# A nanobody interface with a CdiI immunity protein

The target was a bacterial CdiI immunity protein domain-containing protein.

Target sequence: MGLLYPTMRRELFEYLEWLSRAPSPSSEKDQEMVDHVVHFFFDDTGLADDPLRAVGAFLYDRQEAVAVARVVAEIDQILLRYGTERPNRFYLQAPEWAELTRLAGDTYRRLVTSDTALEES

Starting nanobody, numbered sequentially along the chain: EVQLVESGGGLVQAGGSLRLSCAASGSISRILSMGWYRQAPGKQRVVVASIFGEEVIKYSNSVKGRFTISRDNAKNTVYLQMNSLKPEDTAVYYCWLRLSLDDNYWGQGTQVTVSS

Backbone model:
Amino acid sequence: MGLLYPTMRRELFEYLEWLSRAPSPSSEKDQEMVDHVVHFFFDDTGLADDPLRAVGAFLYDRQEAVAVARVVAEIDQILLRYGTERPNRFYLQAPEWAELTRLAGDTYRRLVTSDTALEES
Amino acid sequence: EVQLVESGGGLVQAGGSLRLSCAASGSISRILSMGWYRQAPGKQRVVVASIFGEEVIKYSNSVKGRFTISRDNAKNTVYLQMNSLKPEDTAVYYCWLRLSLDDNYWGQGTQVTVSS
């Protein structure tokens, strides 16, 4: 049952929770988090490349991997539409960010449900 | 170093069908995402359908249930099957291929015109 990298699962929770909150585009902290989120999903974890490789490492199953992949896909679409070189407040203000927020919240709750179910078994 | 060749556009009556193809050639080791945008006269380019990785498919609300995106990995080709076409589907359709966040390719576009 145990995951190889439970600390990385905690980090994923923190990014999903942050994504699920309404953005504050003038906040320097929120602007910096855009960079951190992109690096986490696209550079640090391989989740953009193949989220199934995280199963056993910090995801429990394919259903979690697909849910996370949907979040990454939405970030990808925003960056495809606007490019990667806009000021970060631009992305926080983009209309498409609202769908990312909703999807991240749904995904966060799914992962919490998985953790709760395993604690009760 | 990647070239995209689009085909399958044209004129069709409302209710008809078209199948768009986009064949990619060149140095392609891995695909982050691919799909189709469209741009109607005087409007912004909007996503119609996309495939992220191998399994995440998304459609705009205006085409759900009518359009189907698919890919053939052996041919590096993405398809858009467009059924039950409406005049509001009239646009130039562009395919894209994204190898990484900074490595993107776009087709030249193919015109789809749906007459009533």

Every structure and every effect on binding described here came from computation, not experiment.

## CDR1 and the acidic loop

In trial 1, predicted binding of the target improved after R30K. The binder's Arg30, in CDR1, had lain against Asp49 in a target loop and formed a salt bridge with it, whereas lysine kept the positive charge but only grazed Asp49. The contacts did not explain the gain, although exposed salt bridges often contribute little because water competes for both partners. R30K was carried forward into the parent sequence, the best design so far.

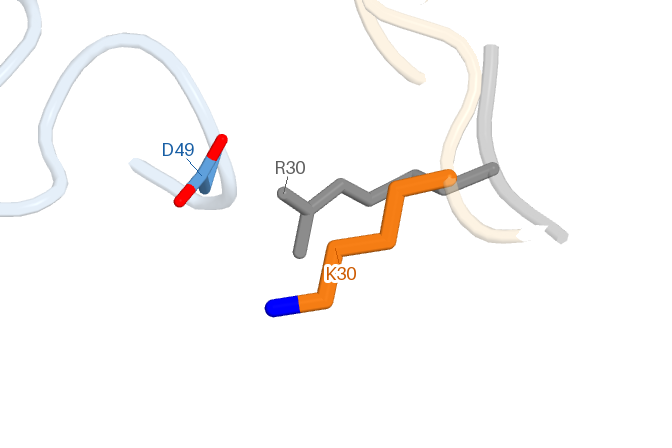
R30K beside the target's Asp49, with the old side chain in gray, the new one in orange and target residues in blue. Each close-up shows one of several predicted models, with close polar atoms joined by dashes; the description keeps to bonds found in a majority of the models.

## The binder residues around the target's Asp76

Engineered into the parent sequence in trial 2, F52L and R98V greatly loosened predicted binding. The binder's Phe52, in CDR2, had covered the target's Ala48, Val72, Ala73 and Asp76. Its Arg98, in CDR3, had paired with Asp76 and leaned on Leu80. The variant could not be placed reliably on the target. Losing either the broad ring or the positive charge could have been responsible, and both edits were dropped.

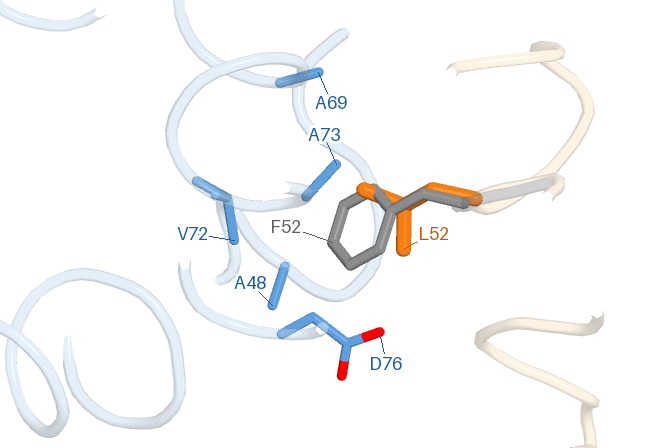
F52L, overlaid on the parent's pose, with the target's Ala48, Ala69, Val72, Ala73 and Asp76.

I'd call trial 3, with L32I, V56P, R98Y and L101T, a heavy loser for predicted binding. In the parent, Leu32 had touched the target's Phe42, Ala48 and Asp76, Val56 had met Ala69 and Arg70, and Leu101 had rested on Phe42 and Leu79. No dependable arrangement emerged for the variant. Tyrosine removed Arg98's charge, proline restricted the CDR2 backbone and threonine shortened a hydrophobic side chain, so no single cause could be assigned. The parent stood.

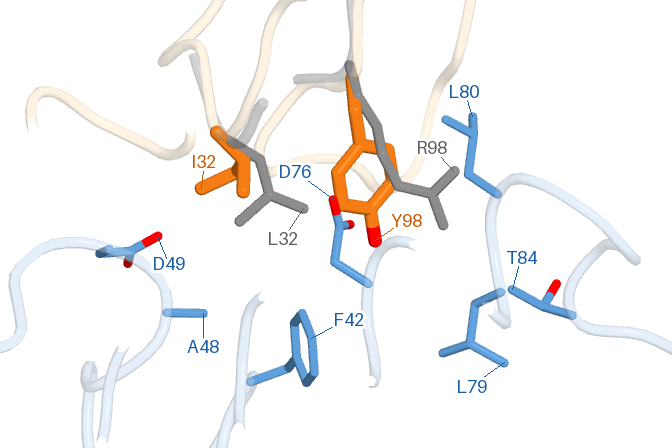
R98Y and L32I, overlaid on the parent's pose, near the target's Phe42, Ala48, Asp76, Leu79 and Leu80.

Trial 4 combined S33L and D102L, and the direction of predicted binding was steeply downward. The binder's Ser33 had hydrogen-bonded to the target's Asp76, and its Asp102 to Thr84. Leucine side chains can make neither bond, and the variant's position on the target was uncertain. Extra bulk beside Asp76 may have hurt, but the edits were not separated, and neither was kept.

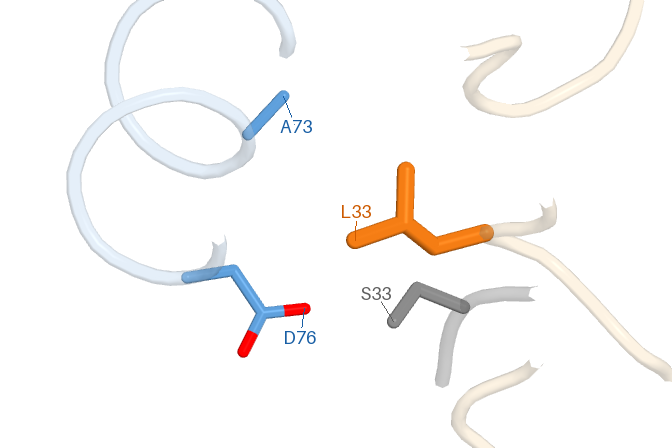
S33L beside the target's Ala73 and Asp76.

## CDR2 and CDR3 along the target's helices

Consider G53F, which worsened predicted binding in trial 5. The binder's Gly53 had made no consistent contact, while the new ring reached the target's Ala48, Asp49, Pro51 and Ala69. Added contact was evidently not enough. Perhaps the ring fitted poorly among its neighbours in this version of CDR2, though the contacts did not show why. Glycine stayed.

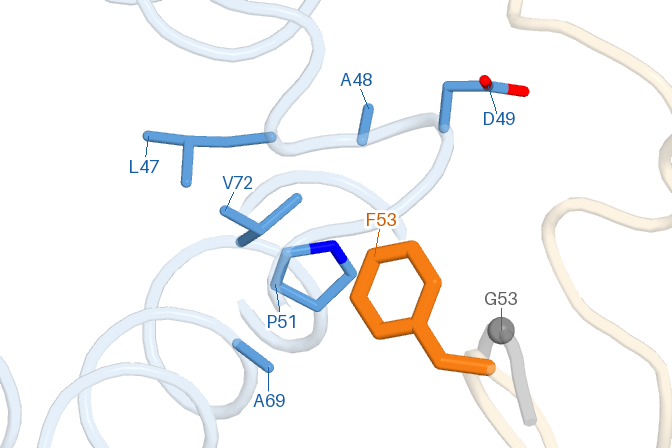
G53F among the target's Leu47, Ala48, Asp49, Pro51, Ala69 and Val72.

In trial 6, modelled binding deteriorated sharply after E55L and R98F. These removed the binder's salt bridges from Glu55 to the target's Arg62 and from Arg98 to Asp76, and no trustworthy complex was obtained. Phenylalanine could in principle cover Leu80, but it offers an aspartate no charge partner. Suspicion of edits to Arg98 grew, without proof, and the pair was discarded.

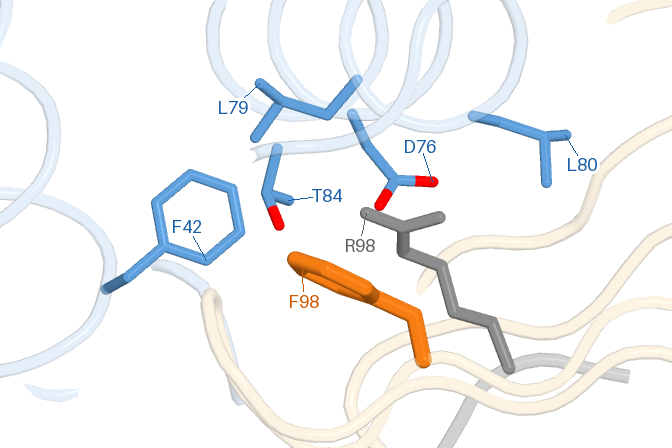
R98F near the target's Phe42, Asp76, Leu79, Leu80 and Thr84.

Introduced together in trial 7, E55L, K58R, L101Q and D102S greatly weakened predicted binding. The binder's Leu55 traded the Arg62 salt bridge for contact with the target's Pro51, Leu52 and Ala69. Arg58 kept the lysine's bridge to Glu74 and added a hydrogen bond to Gln77. In CDR3, Gln101 still met Phe42 and Leu79, Ser102 lost the bond to Thr84, and the unedited Trp96 came away from Gln77. Placing a polar amide against two hydrophobic residues was one plausible cost among several. None of the edits was retained.

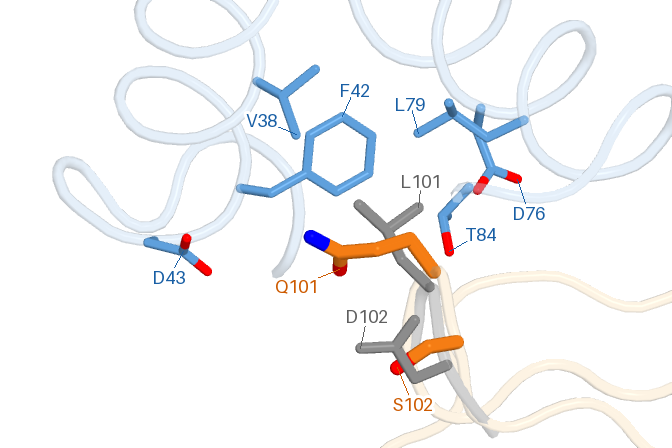
L101Q and D102S with the target's Val38, Phe42, Asp43, Asp76, Leu79 and Thr84.

I'd call W96L, alone in trial 8, a major loser for computed binding. The binder's Trp96, in CDR3, had spanned the target's Gln77 and Leu80, but leucine reached only Leu80. The binder's Ser50 gained a hydrogen bond to Gln77, while Ser33 lost its bond to Asp76 and framework Trp106 left Leu80. The large indole ring therefore seemed both to cover the helix and to help position other binder residues. Tryptophan stayed.

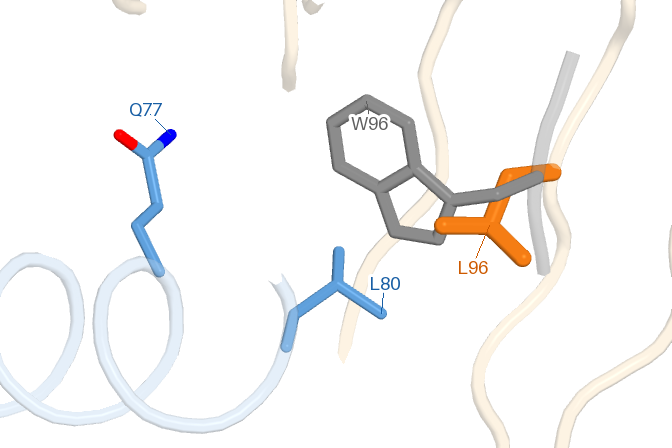
W96L against the target's Gln77 and Leu80.

## Binder position 52 and its neighbours

For K30E and F52H in trial 9, predicted binding pointed sharply downward, and the variant found no reliable position. The binder's Lys30 had only brushed the target's Asp49, but glutamate would bring a like charge toward that acidic loop. Histidine offered a smaller, more polar ring for the patch Phe52 had covered, including the target's Val72 and Ala73. Either could have hurt, and both were dropped.

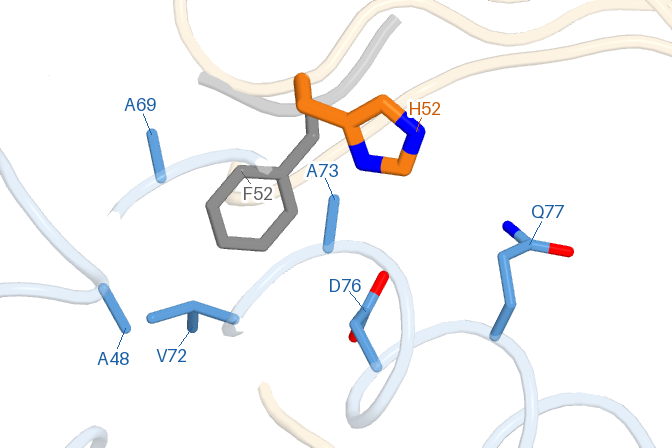
F52H, overlaid on the parent's pose, with the target's Ala48, Ala69, Val72, Ala73, Asp76 and Gln77.

Consider F52Y, which greatly worsened predicted binding in trial 10. Adding a single hydroxyl to the binder's ring was enough to leave the whole complex uncertain. With its existing neighbours, the ring may have had no room or partner for that hydroxyl among the target's Ala48, Val72, Ala73 and Asp76. The parent kept phenylalanine.

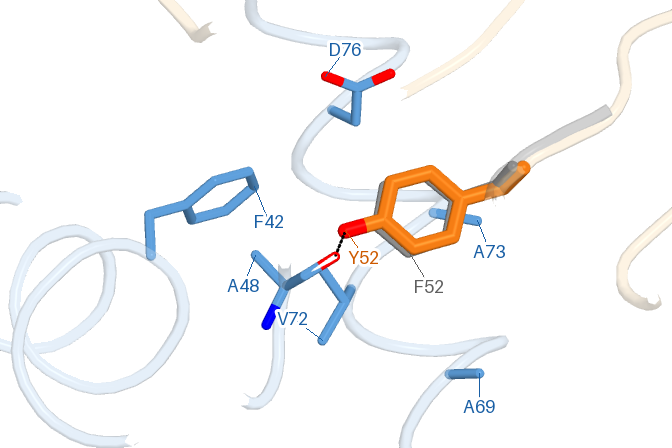
F52Y near the target's Phe42, Ala48, Ala69, Val72, Ala73 and Asp76.

In trial 11, computed binding fell steeply after K30R, S50Y, F52Q and W96Y. The first edit restored the starting arginine. The second put a large ring where the binder's Ser50 had just reached the target's Gln77, the third removed the ring over Val72 and Ala73, and the fourth shrank the one over Gln77 and Leu80. No credible placement resulted, so the damage could not be apportioned, and the parent was unchanged.

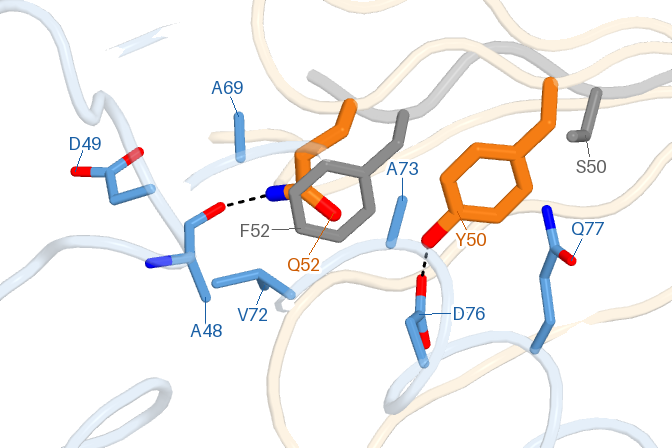
F52Q and S50Y with the target's Ala48, Asp49, Ala69, Val72, Ala73, Asp76 and Gln77.

Engineered into the parent sequence in trial 12, L32M, F52Y, G53F and K58L tightened predicted binding. The binder's Tyr52 lay along the target's Ala73, Asp76 and Gln77, hydrogen-bonding to the last two. Phe53 covered Pro51 and Ala69 and took over Ala48 and Val72, which Phe52 had touched. Met32 kept only the Asp76 contact, and Leu58 exchanged the Glu74 salt bridge for packing against Ala73 and Glu74. Elsewhere in the binder, Lys30 gained a bridge to the target's Asp50 and Arg98 settled against Asp76, while Ser33 lost its hydrogen bond and Val56 left Ala69.

F52Y and G53F had each been unfavorable alone. A reasonable inference was that they complemented each other, with tyrosine finding polar partners while phenylalanine filled the surface it vacated. The edits at 32 and 58 could also have enabled the gain. All four were carried forward.

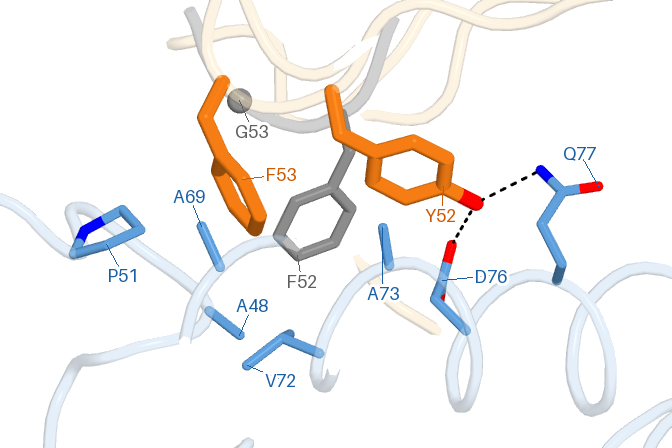
F52Y and G53F with the target's Ala48, Pro51, Ala69, Val72, Ala73, Asp76 and Gln77.

## Binder positions 55 and 58

I'd call trial 13, with S50A and E55L, a winner for predicted binding. The binder's Ala50, like the serine before it, scarcely met the target's Gln77. Leu55 gave up the Arg62 salt bridge and nestled against Pro51, Leu52 and Val66, a nonpolar patch well suited to leucine. The binder's Val56 gained contact with Val66 and Ala69, and framework Tyr37 hydrogen-bonded to Gln77. E55L made the more visible change, but it was not isolated, and in trials 6 and 7 it had fared badly with different companions and a different parent. Both edits joined the parent sequence.

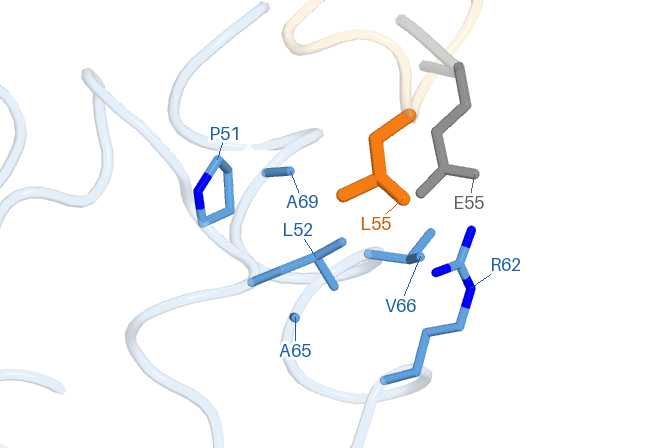
E55L with the target's Pro51, Leu52, Arg62, Ala65, Val66 and Ala69.

Trial 14 made the reversion L58K, and the direction of predicted binding was downward. The binder's Leu58 had rested on the target's Ala73, whereas lysine bridged to Glu74 and hydrogen-bonded to Gln77. The binder's Met32, Ser33 and Phe53 also gained contacts, but the Lys30–Asp50 bridge and the Tyr37–Gln77 and Tyr52–Asp76 hydrogen bonds disappeared. Lysine's attractive local pairing seemed to come at the expense of the wider arrangement. This single edit showed that leucine was preferred in this background, and it stayed.

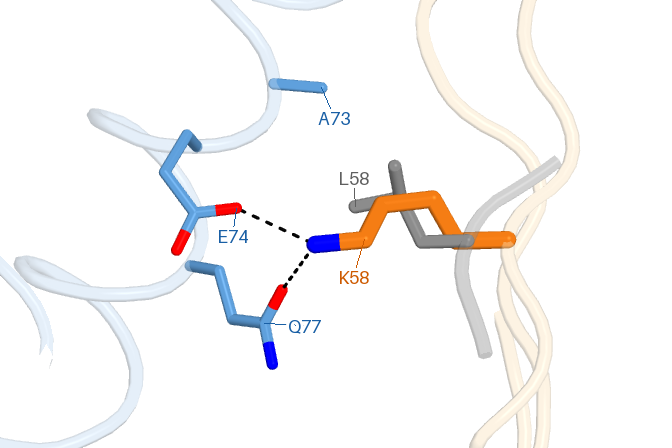
L58K beside the target's Ala73, Glu74 and Gln77.

Consider L55W, L58F, R98H and L101I, which together greatly worsened modelled binding in trial 15. The binder's Trp55 kept the target's Leu52 and Val66 but lost Pro51, Phe58 still touched Ala73, and Ile101 added Leu79 to its Phe42 contact. His98 stayed on Leu80 but replaced the Asp76 salt bridge with a hydrogen bond. The binder's Val56 left Val66 and Arg70, Trp96 left Gln77, and Lys30 came near the target's like-charged Arg53, although Met32 gained contacts. The bulkier rings may have shifted CDR2, and the largely neutral histidine was probably a poorer partner for Asp76. The set was rejected.

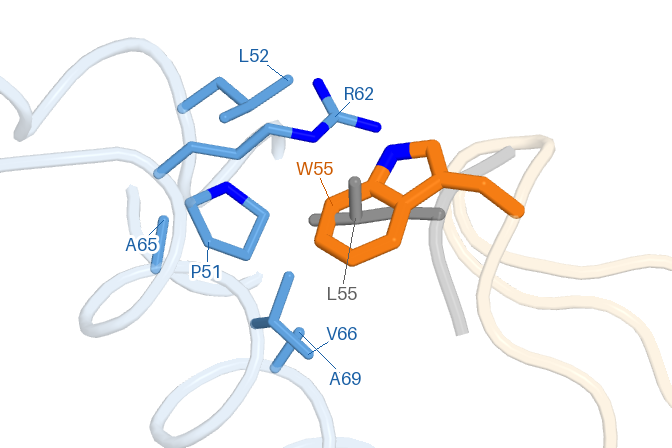
L55W with the target's Pro51, Leu52, Arg62, Ala65, Val66 and Ala69.

In trial 16, predicted binding deteriorated severely after L55Q and R98D, and the complex could not be modelled with confidence. Glutamine put a polar group where the binder's Leu55 had met the target's Pro51, Leu52 and Val66. Aspartate replaced Arg98's attraction to the target's Asp76 with likely repulsion. Both were plausible liabilities, and neither was kept.

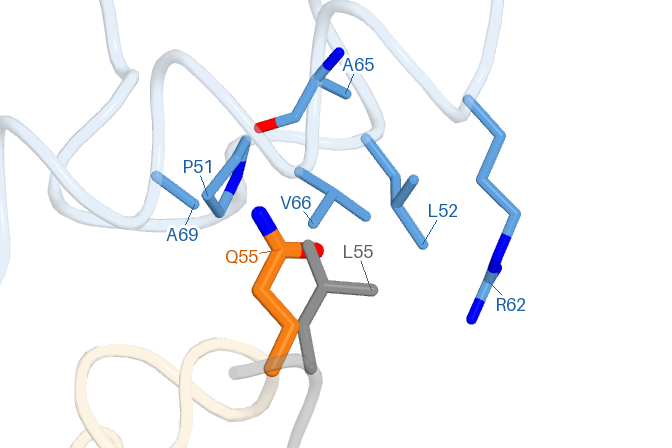
L55Q, overlaid on the parent's pose, with the target's Pro51, Leu52, Arg62, Ala65, Val66 and Ala69.

## The whole interface

The best design came from trial 13 and carried R30K, L32M, S50A, F52Y, G53F, E55L and K58L. Its predicted binding was far better than that of the starting nanobody, and its interface was modelled with confidence.

Final sequence: EVQLVESGGGLVQAGGSLRLSCAASGSISKIMSMGWYRQAPGKQRVVVAAIYFELVILYSNSVKGRFTISRDNAKNTVYLQMNSLKPEDTAVYYCWLRLSLDDNYWGQGTQVTVSS

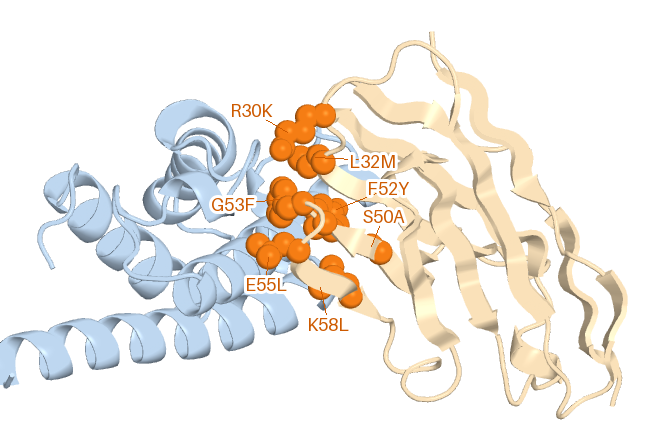
The final complex, with the target in pale blue, the binder in pale orange and the side chains that differ from the start as orange spheres.

The predictions favored a binder that covered the target's nonpolar patches and supplied partners for Asp76 and Gln77. In CDR2, that meant Tyr52 hydrogen-bonding to both, alongside an aromatic Phe53 over the target's Ala48, Pro51, Ala69 and Val72. Moderately sized aliphatic side chains completed the surface: the binder's Leu55 on Pro51, Leu52 and Val66, Val56 on Val66, Ala69 and Arg70, and Leu58 on Ala73.

In CDR3, the predictions favored the large Trp96 over the target's Gln77 and Leu80, a positive Arg98 at Asp76, and a hydrophobic Leu101 on Phe42. Every variant that replaced Arg98 fared far worse, although each carried other edits too. Framework Tyr37 and Trp106 also covered Leu80, with Tyr37 bonding to Gln77 and Gln44 to the target's Arg81. In CDR1, Lys30 supplied a positive charge for the target's Asp50.

The predictions argued against shrinking Trp96, introducing Tyr52 or Phe53 alone, or restoring lysine at 58 for its salt bridge. Less directly, they discouraged removing the ring at binder position 52 and placing acidic side chains opposite the target's aspartates.